# Designing a small helical binder for MOB kinase activator-like 3

How does a small protein hold on to a surface that is mostly greasy but edged with charge and exposed backbone? That is the problem posed by MOB kinase activator-like 3 (isoform X2, from Bilateria), one of a family of adaptor proteins best known for partnering with kinases. The binder is a minibinder of 64 residues with three helices. Everything said here about structure or binding is a model's prediction, not a laboratory measurement.

The target sequence is: MIGLLFMVYEIFSDNIKLFVDFFNRINLIYGTVSEYCDSASCPAMSGGARFEYLWADGEKYKKPTALPAPQYVALLMDWIEAQINNETVFPVSTDVPFPKTFVPLCRKILTRLFRVFVHVYIHHFDRIVAIGAEAHVNTCYKHFYYFVTEFDLINPKELEPLAEMTAKVCKDSVSPTQSTAPSSNQSR

The starting binder sequence is: SPTMSEFLNTLSIGEAEFLLVILNSMLRKAKASDAPDDDPEKQQTIKELKNMIKMTKEKIKEMQ

Computed backbone of the complex, before any changes:
């Protein structure tokens, strides 16, 4: 019982550090392929032929909007950075209580970050291998996957586009349960 | 002392929601433990975690 309170405080601090670390690592990974990701090669933010992601932020993009991958990723990274640097939505101090929106925001950030992994692995993996970054990208993805599955922070259906890669990288991963619902655009 | 109830009274609704994420993870790990399902310590841990989850859900409902 008393050890639970200590564990809760430790997990709060560790999760904030992990979010910033995942953001920074995924941003750097995309940076290594960004020169090969343009509106001509990647006219949609996609994961192969079956998955297309639409951008919405409740600001300039109030309706889900199809964007080329480089524009989508730039908006995504700017949006995440704005959230992480705003203590009223993403507290870093123990003096600031978590808002009601905190867990939903964490889920949204992680789901959107996963889409960057999807795009890089499916559309730019040959470049990752060519620059010798495969082991680094796989290690980063493994840590991300274990974190989001440990805390059930991403809907298992959202993980489907990388089910085969997850099996290779994580070795003991379990494939998501297949749904009768069709694969669809993920937005917001 | 009723430490869990006192702890819950210090939390915002956002912190209580995050606590549910943590408790659900701990419950999944406890159920997946290598210990036999009839192990008394394993079953006591599961019972305590289920009760903490119940108390936290009730607290969130009160705060809405």
């Amino acid at each position: 019982m008393i050890g639970l309170l200590f564990m809760v405080y430790e997990i709060f601090s560790d999760n904030i550090k992990l979010f910033v670390d995942f953001f920074n690592r995924i941003n750097l990974i995309y940076g290594t392929v960004s020169e090969y990701c343009d509106s001509a090669s990647c006219p949609a933010m996609s994961g192969g032929a079956r998955f297309e992601y639409l951008w919405a932020d409740g600001e300039k993009y109030k309706k889900p909007t199809a964007l080329p991958a480089p524009q989508y990723v730039a908006l995504l990274m700017d949006w995440i950075e704005a959230q992480i640097n705003n203590e009223t939505v993403f507290p870093v101090s123990t003096d600031v209580p978590f808002p009601k929106t905190f867990v939903p925001l964490c889920r949204k950030i992680l789901t959107r970050l996963f889409r960057v992994f999807v795009h890089v692995y499916i559309h730019h993996f040959d470049r990752i291998v060519a620059i010798g970054a495969e082991a680094h990208v796989n290690t980063c993805y493994k840590h991300f996957y274990y974190f989001v599955t440990e805390f059930d922070l991403i809907n298992p259906k959202e993980l489907e586009p990388l089910a085969e890669m997850t099996a290779k990288v994580c070795k003991d991963s379990v494939s998501p349960t297949q749904s009768t619902a069709p694969s669809s655009n993920q937005s917001r | 002392s009723p430490t869990m109830s006192e702890f819950l009274n210090t939390l915002s609704i956002g912190e209580a929601e995050f606590l549910l994420v943590i408790l659900n993870s701990m419950l999944r790990k406890a159920k997946a433990s290598d210990a036999p399902d009839d192990d008394p310590e394993k079953q006591q841990t599961i019972k305590e975690l289920k009760n903490m989850i119940k108390m936290t859900k009730e607290k969130i409902k009160e705060m809405q």

On the target, one helix offers L4, L5, M7, V8, I11, F12 and F19, and F102, V103 and F151 add more greasy surface. Beside them runs a loop from T94 to K100, where backbone groups look for hydrogen-bond partners. At another edge sit the acids E150 and D152. The binder meets all this mainly with helix 2, helped by helices 1 and 3. Each step below changes the best design so far, called the parent sequence, and asks what follows.

1. Does G14S/F18K/L23K weaken or strengthen binding to the target? All three positions are on the binder's helix 2. G14 only grazes F98, P99, K100 and V103; F18 lies against I11, F12, N15, F98 and V103; L23 rests on L4. The mutations are predicted to weaken binding, and severely, so the parent sequence stays as it is. The model can't settle on a way for this variant to dock, so there are no new contacts to read. A likely reason is that two lysines bring positive charge to places where greasy side chains met a largely greasy surface, though the three changes can't be judged separately.

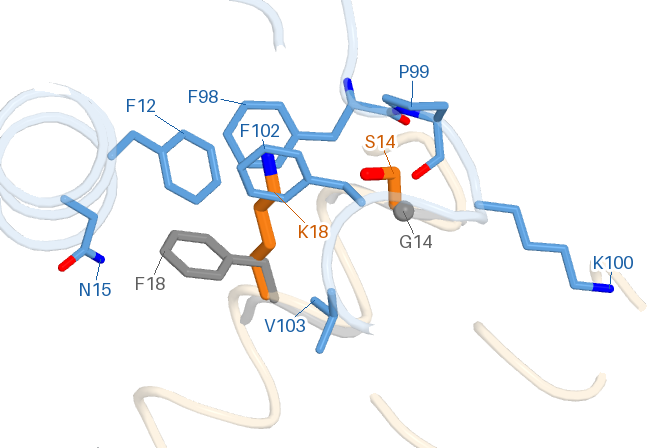
Binder mutations F18K and G14S laid onto the earlier design's pose, with the old side chains gray, the new ones orange and target residues F12, N15, F98, P99, K100, F102 and V103 blue. Dashes in these pictures mark polar contacts in a single prediction; the text follows the consensus of the predictions, so the two can differ.

2. Could F18W/R28K give the binder a tighter hold on the target? F18 touches the residues just listed, while R28, further along helix 2, hydrogen-bonds to the backbone of E150. Yes, a tighter hold is predicted, and this variant becomes the parent sequence. W18 gives up I11 but adds F19, F102 and L153 to F12, N15, F98 and V103. K28 hydrogen-bonds to the backbone of T149 and E150 and forms a salt bridge with D152. The larger aromatic ring and the new charge pairing may both help, but they arrive together, so neither can claim the gain.

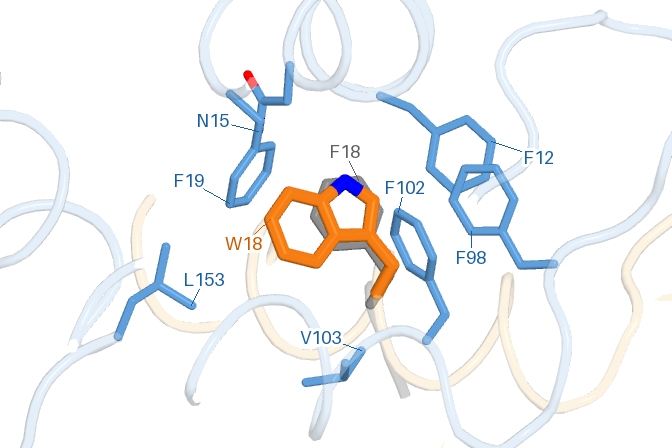
Binder mutation F18W beside target residues F12, N15, F19, F98, F102, V103 and L153.

3. What does G14F do to affinity for the target? G14, near the start of helix 2, has no side chain beyond a hydrogen and makes only glancing contact with F98, P99, K100 and V103. The mutation is predicted to lower affinity by a large margin, and the parent sequence is kept. Again the model finds no docking arrangement it trusts. Here the change stands alone, so the loss belongs to it. Phenylalanine is greasy, like much of the site, so the likelier trouble is size: a bulky ring where the binder had almost nothing.

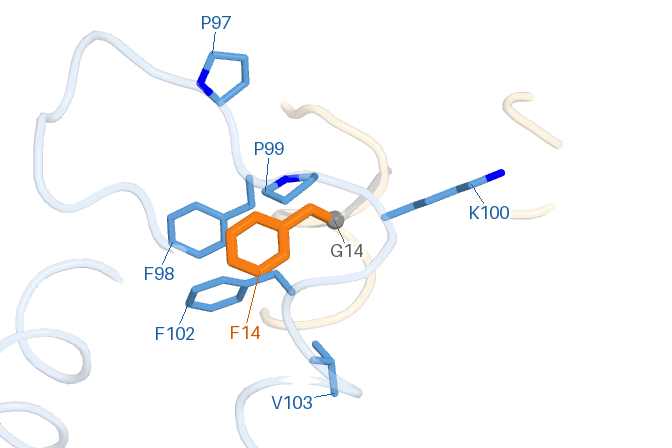
Binder mutation G14F laid onto the earlier design's pose, near target residues P97, F98, P99, K100, F102 and V103.

4. How does I22W compare with the parent sequence? I22 sits mid-helix 2, against I11 and F12 of the target. The variant probably underperforms the parent sequence, with a predicted drop that is large, and it is not carried forward. No reliable pose emerges, so what W22 would touch is unknown. This is another single change, and the side chain remains greasy, so bulk is once more the reasonable suspect. More aromatic surface is evidently not a benefit everywhere on this helix.

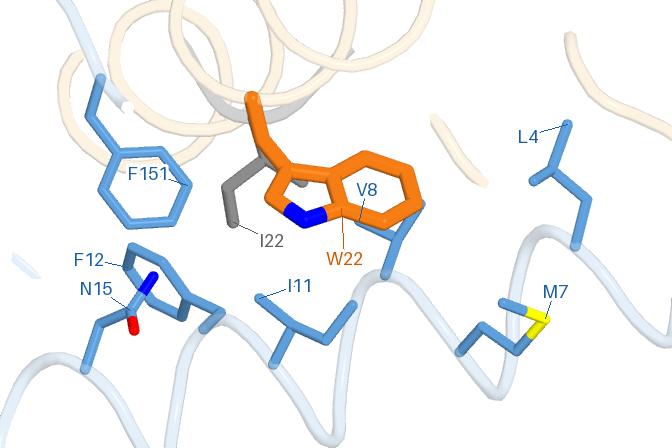
Binder mutation I22W near target residues L4, M7, V8, I11, F12, N15 and F151.

5. What consequence does F7W/E15Q/S25A have for the binding of the binder to the target? F7, on helix 1, touches L5 and Y9. On helix 2, E15 lies against F12, P97 and F98 and hydrogen-bonds to the backbone of F98, while S25 touches E150 and F151 and hydrogen-bonds to the backbone of E150. Binding is predicted to become stronger, and the triple variant is the new parent sequence. W7 now reaches L5, V8, Y9 and F12. Q15 keeps its three neighbors but hydrogen-bonds to the backbone of T94 and V96 instead. A25 keeps its contacts and loses its hydrogen bond. The wider aromatic surface at position 7 is a plausible contributor, but the gain belongs to the set.

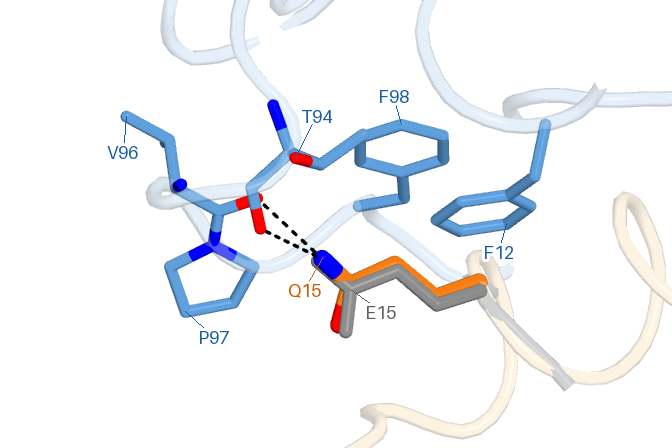
Binder mutation E15Q beside target residues F12, T94, V96, P97 and F98.

6. Does W7F/W18F/A25S weaken or strengthen binding to the target? W7 covers L5, V8, Y9 and F12; W18 now covers F12, N15, I16, F19, F98, F102, V103 and L153; A25 rests on E150 and F151. The prediction is a much weaker binder, and the parent sequence stands. F7 touches only L4 and L5. F18 keeps F12, F98, F102 and V103 but loses the other four. S25 gains a hydrogen bond to E150, which doesn't rescue the design. Losing aromatic surface at two positions probably costs more than that bond returns, although the three changes remain entangled.

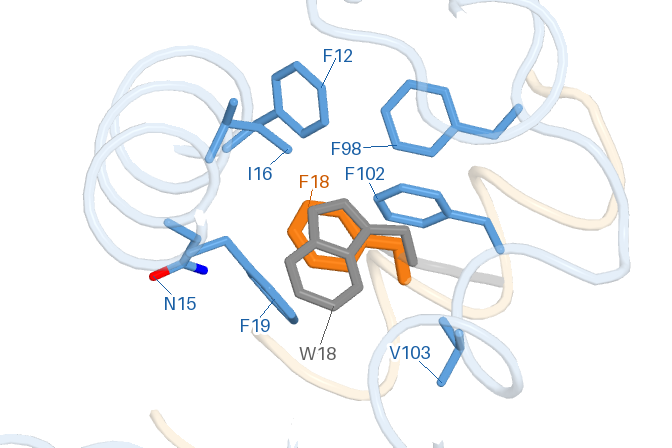
Binder mutation W18F beside target residues F12, N15, I16, F19, F98, F102 and V103.

7. Could W18M/L23M give the binder a tighter hold on the target? W18 has the broad contacts just described, and L23, one and a half turns along helix 2, touches V8. No, a far looser hold is predicted, and the parent sequence is unchanged. M18 keeps only F12, F102 and V103, while M23 still touches V8. Nearby, W7 and L19 both lose F12. Methionine is greasy but lacks tryptophan's broad ring, which may be why so much contact disappears. L23M could still have a share in the loss.

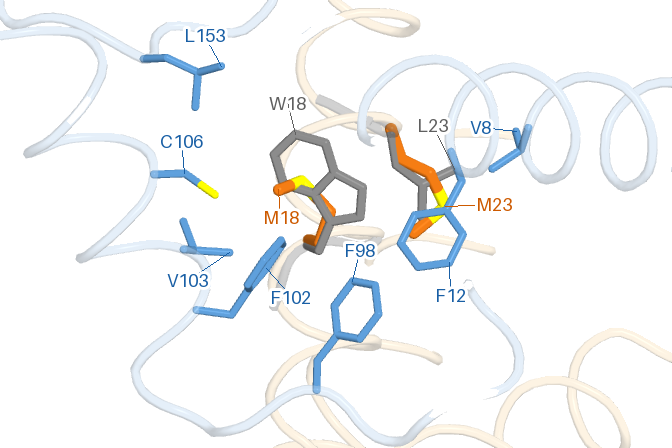
Binder mutations W18M and L23M near target residues V8, F12, F98, F102, V103, C106 and L153.

8. What does Q15H/L23M/K28L do to affinity for the target? Q15 touches F12, P97 and F98 and hydrogen-bonds to the backbone of T94 and V96. L23 touches V8. K28 hydrogen-bonds to the backbone of T149 and E150 and pairs its charge with D152. The three mutations are predicted to lower affinity greatly, so the parent sequence remains. The model offers no dependable pose, and the new contacts can't be described. One certain change is that leucine at 28 cannot form a salt bridge with D152. That may contribute, but nothing here separates it from the other two.

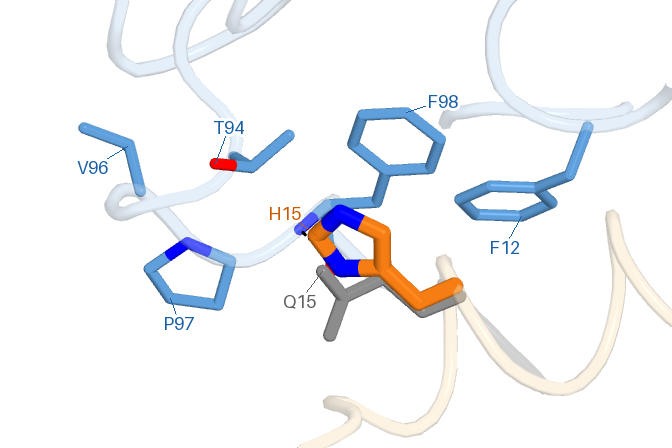
Binder mutation Q15H near target residues F12, T94, V96, P97 and F98.

9. How does K29R compare with the parent sequence? K29, on helix 2, forms a salt bridge with E150. The variant probably matches the parent sequence; no clear difference is predicted, and the mutation is not adopted. R29 forms the same salt bridge. Both side chains are long and positively charged, so one likely does the other's job.

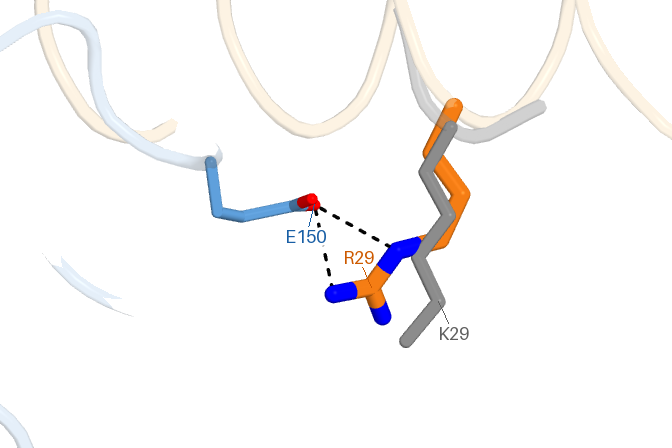
Binder mutation K29R beside target residue E150.

10. What consequence does W18L/D37Y have for the binding of the binder to the target? W18 keeps its wide set of greasy neighbors plus N15, while D37, in the loop between helices 2 and 3, has no steady contact with the target. Binding is predicted to become weaker, and the parent sequence holds its place. L18 retains F12, F98, F102 and V103 but loses N15, I16, F19 and L153. Y37 touches nothing steadily. The smaller, non-aromatic side chain at 18 is the likelier cause, though a contribution from D37Y can't be ruled out.

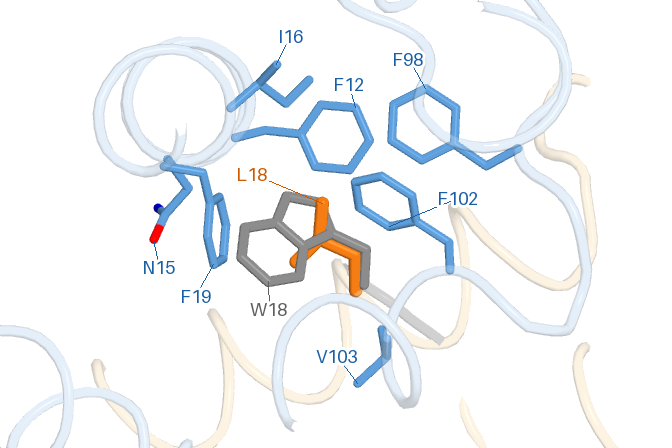
Binder mutation W18L beside target residues F12, N15, I16, F19, F98, F102 and V103.

11. Does E17L weaken or strengthen binding to the target? E17, on helix 2, brushes lightly against V103. Neither; binding is predicted to hold steady, and the parent sequence carries on. L17 brushes K100 as well as V103, still only lightly. Even swapping a negative charge for a greasy side chain seems to matter little where contact is this thin.

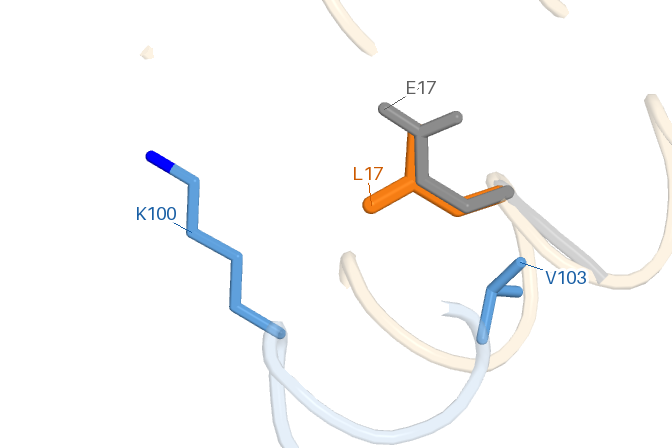
Binder mutation E17L near target residues K100 and V103.

12. Could M4Y/K31W give the binder a tighter hold on the target? M4, on helix 1, has a faint contact with L5, and K31, toward the end of helix 2, has no steady contact. No, the hold is predicted to stay similar, and neither mutation is kept. Y4 does settle against L5, while W31 still finds no lasting partner. One added contact at the rim may simply be too little to register, or the two changes may offset each other.

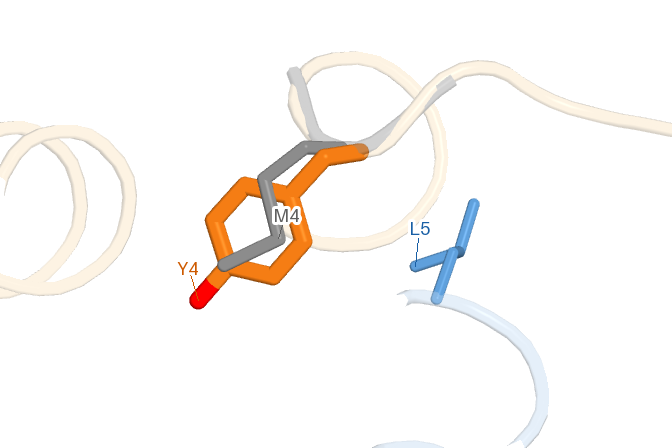
Binder mutation M4Y beside target residue L5.

13. What does M63L do to affinity for the target? M63 is the second-to-last residue, at the end of helix 3, and has no steady contact with the target. The mutation is predicted to raise affinity, and it enters the parent sequence. Yet L63 has no steady contact either. The contacts don't explain this gain, and it is better left unexplained than dressed up as interface chemistry.

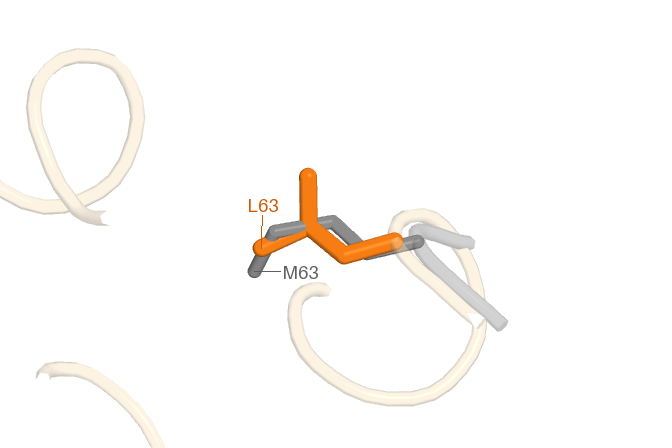
Binder mutation M63L, with no target residue close enough to be drawn.

14. How does K29R compare with the parent sequence, now that the background has changed? In this parent sequence K29 makes only slight contact with E150. The variant probably matches the parent sequence, by prediction, and is again left out. R29 does form a salt bridge with E150, but without a visible benefit. A charge pair at the edge of the interface may add little overall.

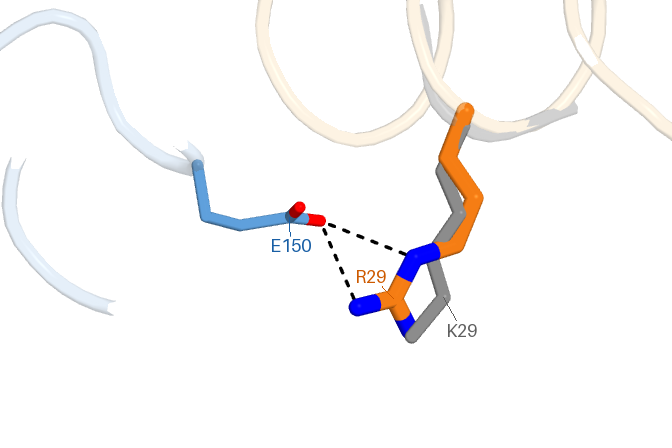
Binder mutation K29R, in the later parent sequence, beside target residue E150.

15. What consequence does M26L have for the binding of the binder to the target? M26, on helix 2, touches V8 and I11. None is predicted; binding is essentially unchanged, and M26 stays. L26 keeps I11 but loses V8. Both side chains are greasy and similar in size, which probably explains the tolerance.

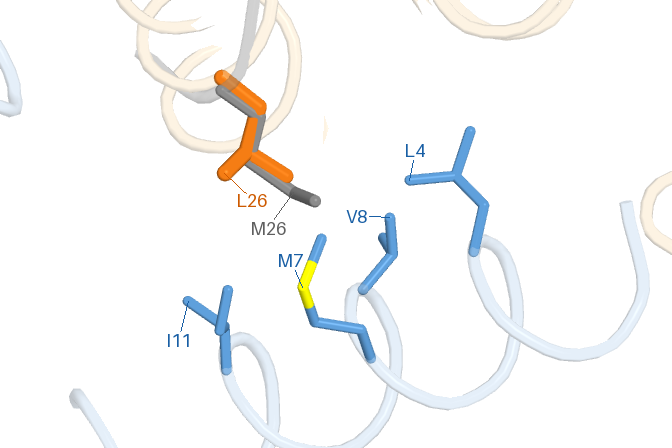
Binder mutation M26L near target residues L4, M7, V8 and I11.

16. Does I22V weaken or strengthen binding to the target? I22 touches I11, F12 and F151. The mutation is predicted to strengthen binding, and V22 joins the parent sequence. V22 itself keeps I11 and F12 but loses F151. Elsewhere, W18 gains a hydrogen bond to the backbone of F12 and contact with N15, and M26 gains M7. A slightly smaller side chain may let its neighbors settle better, an idea that also fits the poor prediction for tryptophan here.

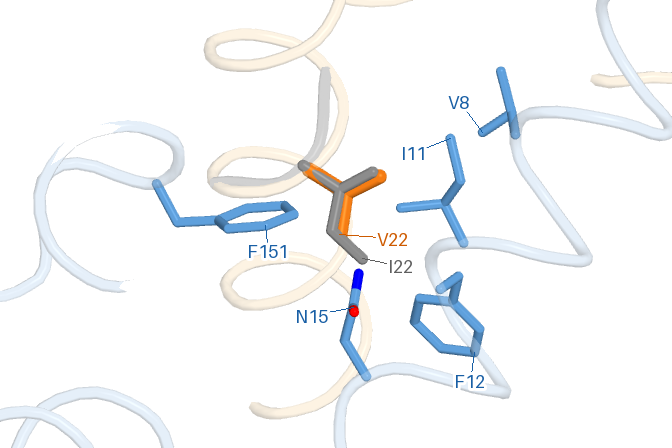
Binder mutation I22V beside target residues V8, I11, F12, N15 and F151.

The last variant is the best overall, predicted to bind far better than the starting design. It carries F7W, E15Q, F18W, I22V, S25A, R28K and M63L.

The final binder sequence is: SPTMSEWLNTLSIGQAEWLLVVLNAMLKKAKASDAPDDDPEKQQTIKELKNMIKMTKEKIKELQ

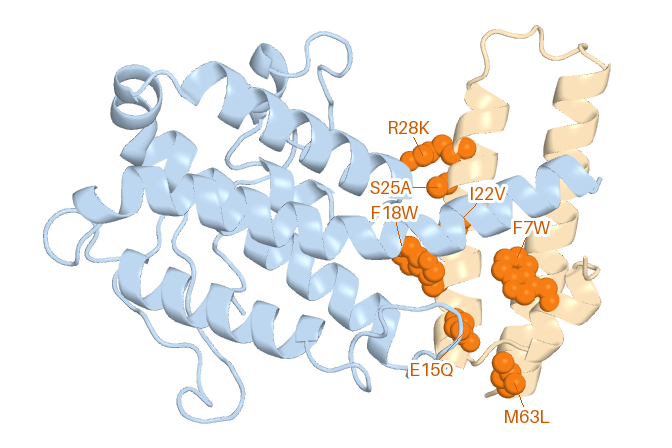
The whole final complex, with the target pale blue, the binder pale orange and the side chains that differ from the start shown as orange spheres.

What, then, does this target want from a binder? The predictions favor a broad aromatic side chain at position 18, spread over F12, F19, F98, F102 and V103. Tryptophan arrives there in a winning pair, and lysine, phenylalanine, methionine and leucine all appear in losing sets, though never alone. Tryptophan at position 7 also looks favorable over L5, V8, Y9 and F12, with the same caution about company.

Size must suit the place. Position 22 favors a compact, branched greasy side chain, valine over isoleucine, and tryptophan is predicted to be very costly. Position 14 favors glycine; phenylalanine alone is enough to spoil the prediction.

At the polar edges, glutamine at 15 can serve the loop backbone at T94 and V96, and lysine at 28 suits D152 and the nearby backbone. Both come from winning sets, so their separate worth is unproven. Alanine at 25 belongs to a winning set too, which hints that serine's hydrogen bond there is dispensable. Leucine at 23 is best left alone, since its replacements appear only in losing sets.

Other positions are forgiving: 29 accepts either long positive side chain, 26 accepts methionine or leucine, and 17 tolerates leucine. The predictions favor filling the greasy center with well-fitted side chains, keeping positive charge near the acids, and avoiding both lysine in the greasy center and bulk where the fit is close.